Interviewer: The target is a DUF538 domain-containing protein from Mesangiospermae.

Target sequence: MSTTNKSAADERAGAEIVYGAEECHRQSVELLQELGFPKGVMPLQNLEECGRVRETGFVWMKQKAPYEHFFANTGTRVSYATEVTAYVEKSRMKRMTGIKSRQMFLWVPIAEMSLEEPAASKITFKTPMGIGKSFPVTAFMTDEEKNKYLLEKGN

Starting minibinder sequence: SYTVEELKFIAKVVVYENPDEEFEESFKAAYKYVKKMAKEAKGKDKELYRRYKALLKLMRKLYREKIKAMQ

A model of the two together, with the target as the first chain:
């Protein structure tokens, strides 16, 4: 079918799509850096397909099976569905789907994450209802990123 | 274990993000946990105890508001 029927609300129309774990990982890390997020905030390394619609900011990431990650620096377990989507802009991802954090005995959806300006020292995650929780950006940095960040702050 | 601020976040999530049919059980569990933490802090850390007591008061307020909204 031709893509000339864009009026059918095809959210993925015009997307740049990449395949395979290595390329998807590279592209997702580059995107995070472009938006100002630390590299470790989306620890998905077994993605099979990733897409980006630059005009709208829509992105998606697909993997064969759900993945759970434990963020040691926050003590938080996070579940990633086989497909994760978001709308991205500088310092912000909104309308996020496919991501839930474990809060005591509940899986709570994460709908948004953003960096607080001007220092960008904290990252805030919000639920669909807008209830937020913030962490230092260093909690999601690689060791290399953290060392550079702390030297910059300490001097 | 959970800090006071983490438990405050959880309390709000339990009230506002939970389906109504799961609310009572989830709230009860969270409230019981905070009561336990307050009891453990009593006589050991006066400031921490006071913070847990304030959180319990907030949780009771949120519960009443949720129940009223469900009617």
């Amino acid at each position: 079918m031709s893509t000339t029927n864009k009026s059918a609300a095809d959210e993925r129309a015009g997307a740049e799509i990449v395949y395979g774990a290595e390329e998807c990982h590279r592209q997702s890390v580059e995107l995070l850096q472009e938006l100002g997020f630390p590299k470790g905030v989306m620890p998905l390394q077994n993605l099979e397909e990733c897409g980006r619609v630059r005009e709208t900011g829509f992105v998606w990431m697909k993997q064969k099976a759900p993945y759970e990650h434990f963020f040691a620096n926050t003590g938080t377990r996070v579940s990633y569905a086989t497909e994760v989507t978001a709308y991205v802009e500088k310092s912000r991802m909104k309308r996020m789907t496919g991501i839930k954090s474990r809060q005591m005995f509940l899986w709570v959806p994460i709908a948004e994450m953003s960096l607080e300006e001007p220092a960008a020292s904290k990252i805030t995650f919000k639920t669909p209802m807008g209830i937020g929780k913030s962490f230092p950006v260093t909690a999601f940095m690689t060791d290399e990123e953290k060392n550079k960040y702390l030297l910059e702050k300490g001097n | 274990s959970y800090t006071v601020e983490e438990l405050k976040f959880i309390a709000k999530v339990v009230v506002y993000e939970n389906p109504d049919e799961e609310f009572e059980e989830s709230f009860k569990a969270a409230y019981k946990y905070v009561k336990k933490m307050a009891k453990e802090a009593k006589g050991k850390d006066k400031e921490l105890y006071r913070r847990y007591k304030a959180l319990l008061k907030l949780m009771r307020k949120l519960y009443r508001e949720k129940i009223k909204a469900m009617q």

All structures and changes in binding discussed here are computed predictions, unconfirmed by measurement.

I only have budget for variants that improve binding. Does the binder mutation V13R qualify?

Designer: It doesn't; predicted binding goes down. Val13, in the binder's first helix, rests against the target's Val108 and Ile131. With arginine, the binder has no reliable placement, probably because a long, charged side chain suits these hydrophobic strand residues poorly.

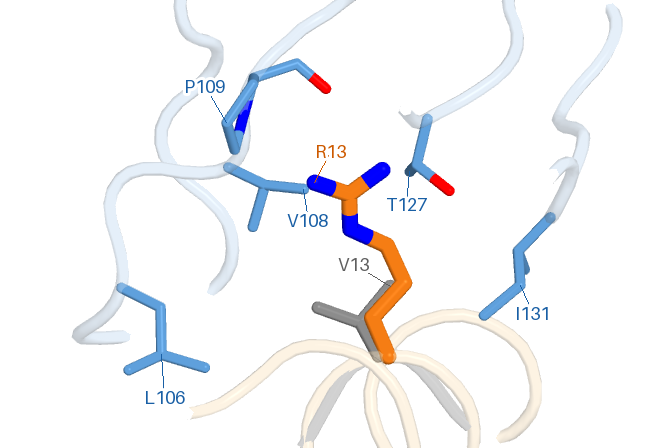
V13R overlaid on the parent's pose, with the old side chain gray, the new one orange and target residues, including Val108 and Ile131, blue. Only one of the repeated predictions is pictured each time, with dashes for its possible hydrogen bonds; the text follows the consensus of the predictions, so the two can differ.

Interviewer: Is V13W an upgrade or a downgrade?

Designer: A predicted downgrade. Tryptophan is hydrophobic, yet no dependable arrangement replaces valine's fit against the target's Val108 and Ile131. Both replacements are much larger than valine, which suggests that space is limited.

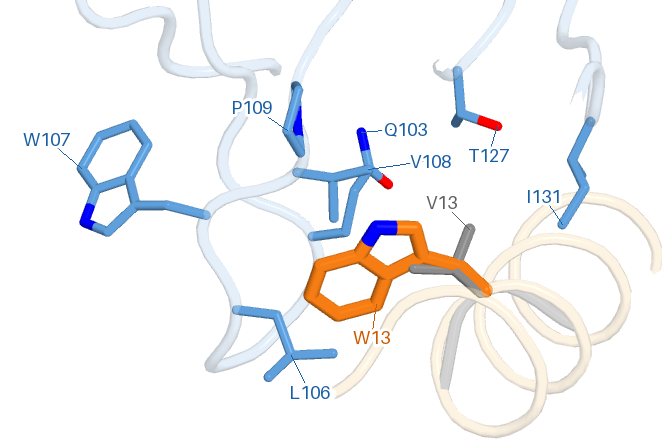
V13W overlaid on the parent's pose, near target residues Leu106, Trp107, Val108 and Ile131.

Interviewer: Does A69K show enhanced affinity over the parent sequence?

Designer: No, predicted affinity is comparable. Neither alanine nor lysine at this site in the binder's third helix makes lasting contact with the target, which likely explains the indifference. The starting design remains the parent sequence.

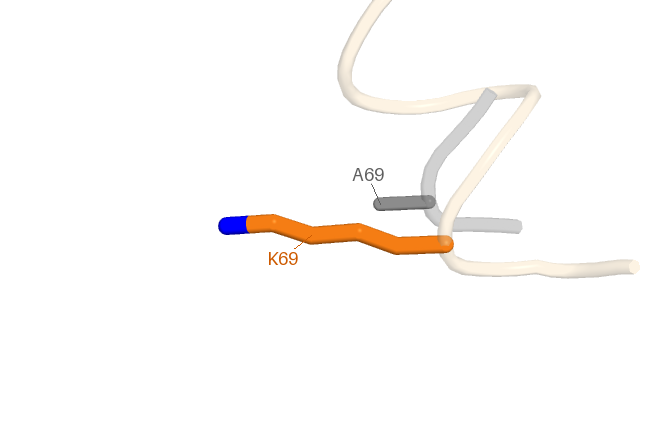
A69K, with no target residue close enough to be drawn.

Interviewer: Does E17K/A29S compromise binding?

Designer: Yes, it is predicted to. In the binder's first helix, Glu17 hydrogen-bonds to the target's Thr127 and the backbone of Met129, touching both residues and Ile131. Ala29, in the second helix, meets the target's Phe105. The double mutant cannot be placed with confidence. Lysine cannot accept hydrogen bonds as glutamate does, and serine puts a polar group by an aromatic ring, so either could be responsible.

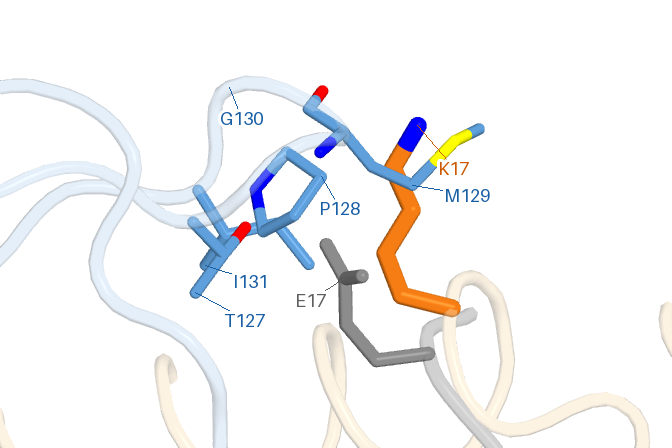
E17K overlaid on the parent's pose, near target residues Thr127, Met129 and Ile131.

Interviewer: Where does E17M land relative to the parent sequence?

Designer: Below it in predicted binding. Methionine has roughly glutamate's reach but lacks the carboxylate, so it presumably cannot sustain the hydrogen bonds to the target's Thr127 and Met129. How this variant would sit is uncertain.

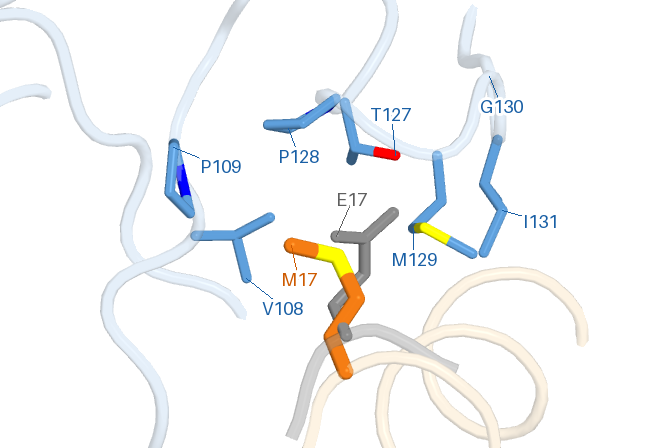
E17M with target residues Val108, Thr127, Met129 and Ile131.

Interviewer: What is the net effect of F9Q?

Designer: A net loss in predicted binding. Phe9, in the binder's first helix, lies across the target's Gln103, Ile131, Gly132 and Lys133. Glycine has no side chain, so it may leave a shallow space that a flat ring covers well. Polar, flexible glutamine yields no convincing bound structure.

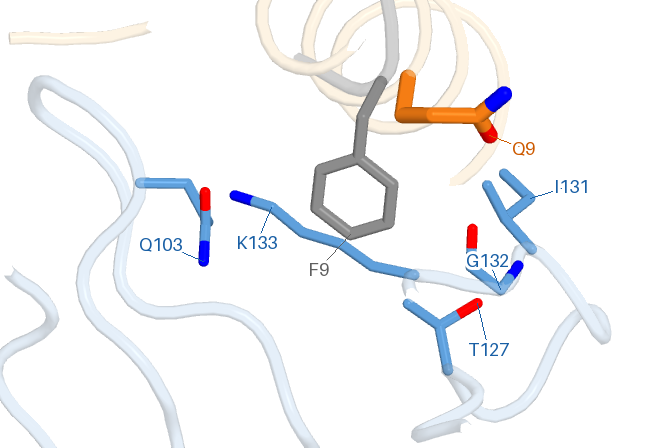
F9Q overlaid on the parent's pose, near target residues Gln103, Ile131, Gly132 and Lys133.

Interviewer: Does F9Q/A29Y earn a place in my budget?

Designer: It doesn't; expected binding goes down. The pair removes the binder's Phe9 ring from the target's strands and enlarges the residue facing its Phe105, leaving the binding geometry unresolved. Tyrosine does not rescue F9Q, but its own effect is unknown. The parent sequence is still unchanged.

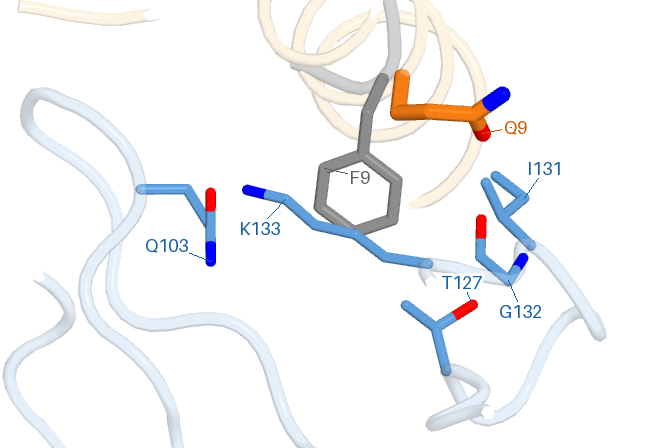
F9Q from the double mutant, overlaid on the parent's pose near target residues Gln103, Ile131 and Lys133.

Interviewer: Is A30L an upgrade or a downgrade?

Designer: A predicted upgrade. Ala30, in the binder's second helix, only grazes the target's loop residues Met104 and Phe105, whereas leucine settles against both. The longer side chain probably buries hydrophobic surface that alanine leaves uncovered. A30L enters the parent sequence.

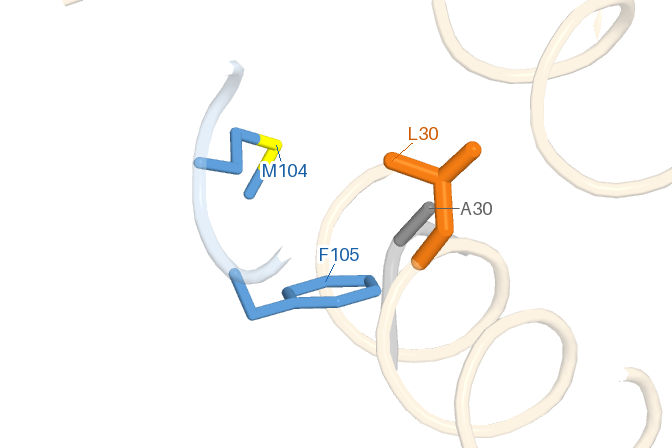
A30L with target residues Met104 and Phe105.

Interviewer: Does E17L enhance affinity over this new parent sequence?

Designer: No, predicted affinity is greatly diminished. The binder's Glu17 still hydrogen-bonds to the target's Thr127 and Met129 backbone, and leucine's side chain can form neither bond. No trustworthy complex emerges, suggesting that hydrophobic bulk is no substitute here.

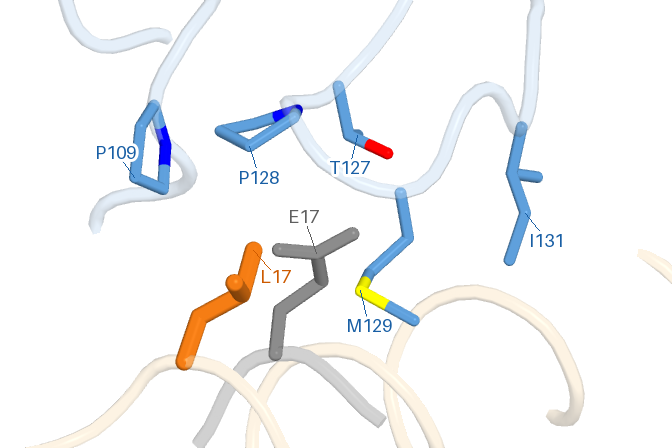
E17L with target residues Thr127, Pro128, Met129 and Ile131.

Interviewer: Does A29I compromise binding?

Designer: No, it's a predicted improvement. Like alanine, isoleucine leans on the target's Phe105, but it plausibly covers more of the ring. Elsewhere, the binder's Glu17 regains a contact with the target's Ile131, which may contribute. A29I is carried forward with A30L.

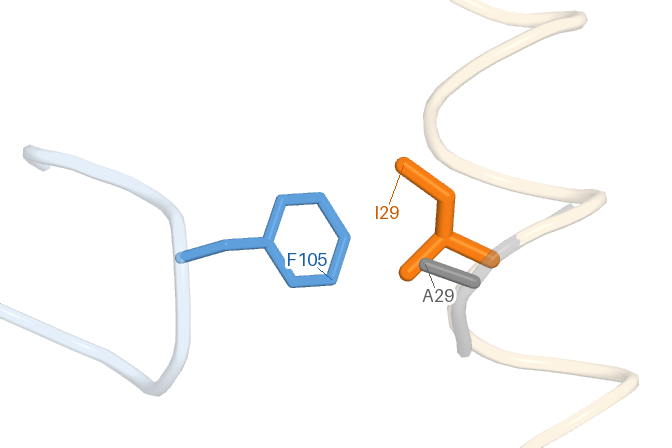
A29I with target residue Phe105.

Interviewer: Where does E17R land against that parent sequence?

Designer: Far below it in predicted binding. Glutamate accepts hydrogen bonds from the target's Thr127 and Met129 backbone, while arginine is a longer, positively charged donor. That mismatch may be why the variant finds no well-defined position on the target.

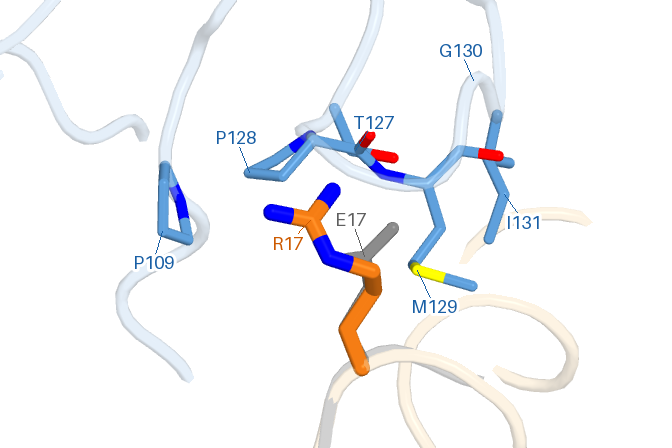
E17R overlaid on the parent's pose, near target residues Thr127, Met129 and Ile131.

Interviewer: What is the net effect of F9K?

Designer: A large net loss in computed binding. The ring spanning the target's Gln103 and Ile131 through Lys133 is gone, and the new contacts cannot be assigned reliably. As with glutamine, lost aromatic packing is the likely cause, and a positive charge near the target's Lys133 could add repulsion.

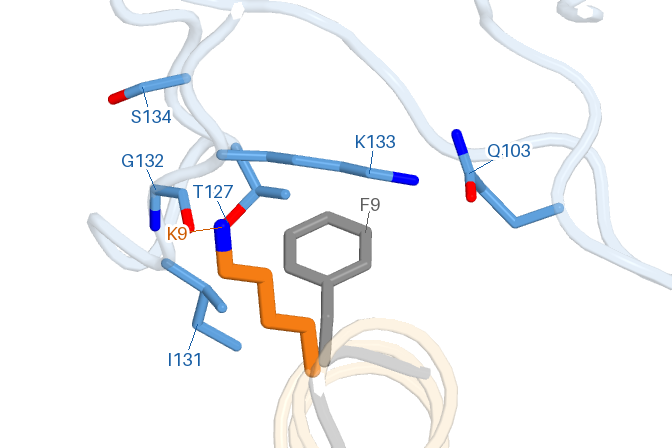
F9K overlaid on the parent's pose, near target residues Gln103, Ile131, Gly132 and Lys133.

Interviewer: Does E6D qualify for my budget?

Designer: It qualifies; predicted binding goes up. Glu6, in the binder's first helix, hardly engages the target's Lys133, but aspartate forms a salt bridge with it. The charge is the same, so the shorter side chain seems to position it better. The binder's Phe9 also picks up a contact with the target's Thr127. E6D joins the parent sequence.

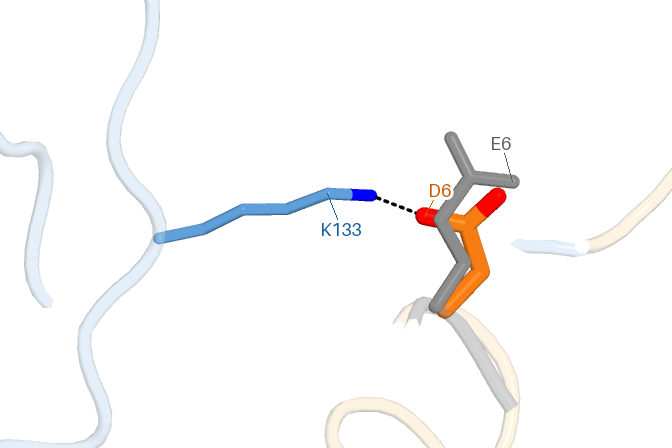
E6D with target residue Lys133.

Interviewer: Is N18L/S26A an upgrade or a downgrade?

Designer: An upgrade, by prediction. Asn18, in a binder loop, has no consistent partner on the target, while leucine reaches its Leu106. In the binder's second helix, alanine keeps Ser26's contact with the target's Phe105 but sheds the hydroxyl. Both plausibly improve the hydrophobic match, though this step cannot apportion the credit. Both are carried forward.

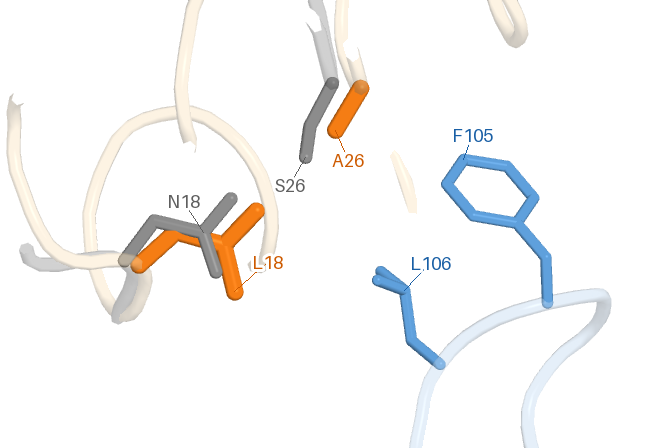
N18L/S26A with target residues Phe105 and Leu106.

Interviewer: Does E17N show enhanced affinity over the updated parent sequence?

Designer: No, modelled affinity is sharply diminished. Asparagine keeps the hydrogen bond to the target's Thr127 and still touches Met129. However, it loses the bond to the Met129 backbone and the close packing against Thr127 and Ile131. A shorter, neutral acceptor apparently cannot do glutamate's whole job.

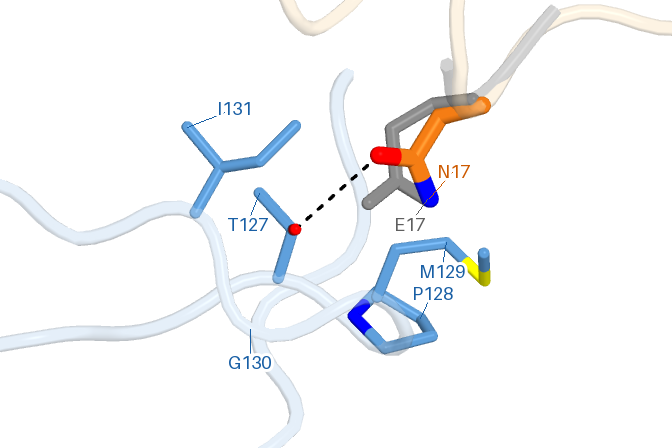
E17N with target residues Thr127, Met129 and Ile131.

Interviewer: Does I10V compromise binding?

Designer: No, it is predicted to match the parent sequence. Valine preserves the contacts that Ile10, in the binder's first helix, makes with the target's Gln103 and Met104. The binder's Tyr2 loses its hydrogen bond to the Met104 backbone, while its Leu7 gains contact with that methionine, perhaps in compensation. Ile10 stays.

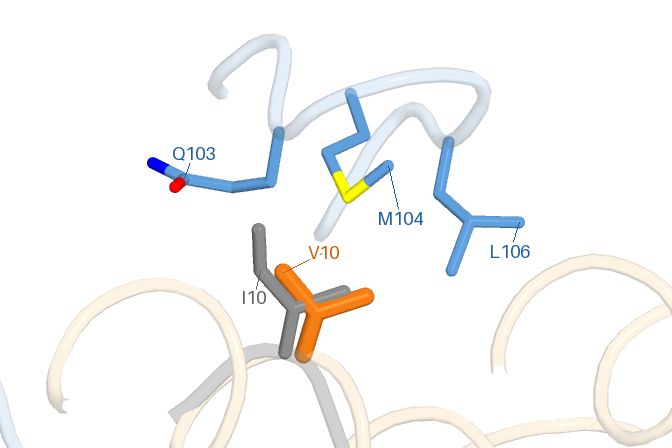
I10V with target residues Gln103, Met104 and Leu106.

Interviewer: Where does I10Q land relative to the parent sequence?

Designer: Far below it in predicted binding. Glutamine still touches the target's Gln103 and Met104, and even adds hydrogen bonds to the side chain and backbone of Gln103. The binder's Tyr2 loses its bond to Met104, but that also happens with valine, so the contacts don't explain the drop. Burying a polar amide may cost more than its new bonds repay.

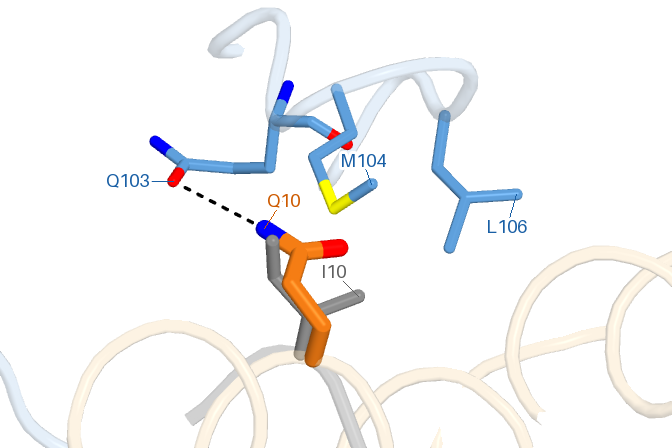
I10Q with target residues Gln103, Met104 and Leu106.

Interviewer: Which design ranks best overall?

Designer: The one carrying E6D/N18L/S26A/A29I/A30L. It is predicted to bind far better than the start, and its interface is modelled with confidence.

Its sequence is: SYTVEDLKFIAKVVVYELPDEEFEEAFKILYKYVKKMAKEAKGKDKELYRRYKALLKLMRKLYREKIKAMQ

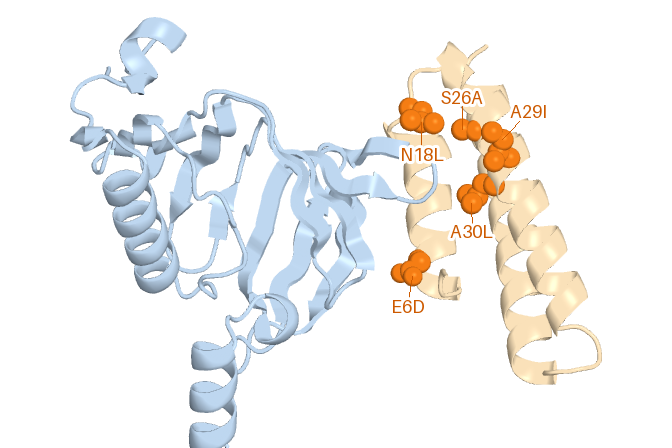
The final complex, with the target pale blue, the binder pale orange and side chains that differ from the start as orange spheres.

Interviewer: What does this target want from a binder?

Designer: The predictions favor well-fitted hydrophobic side chains together with precisely placed acids. On the binder's first helix, that means aromatic Phe9 over the target's strands around Gly132, compact Val13 against its Val108, and isoleucine or valine at position 10 beside its Gln103 and Met104. The acids are Asp6, paired with the target's Lys133, and Glu17, bonded to its Thr127 and Met129 backbone.

Around the target's Met104, Phe105 and Leu106, they favor nonpolar cover. In the best design, the binder's Leu30, Tyr2 and Tyr33 meet the methionine, and Ile29 meets the phenylalanine. Its Ala26 and Leu18, favored as a pair, face the phenylalanine and leucine respectively.

They argue against bulky residues at binder position 13, polar ones at 9 or 10, and replacing Glu17, where every substitute tried fares worse. Extra hydrogen bonds alone are no reason to expect tighter binding when they displace a hydrophobic side chain that already fits.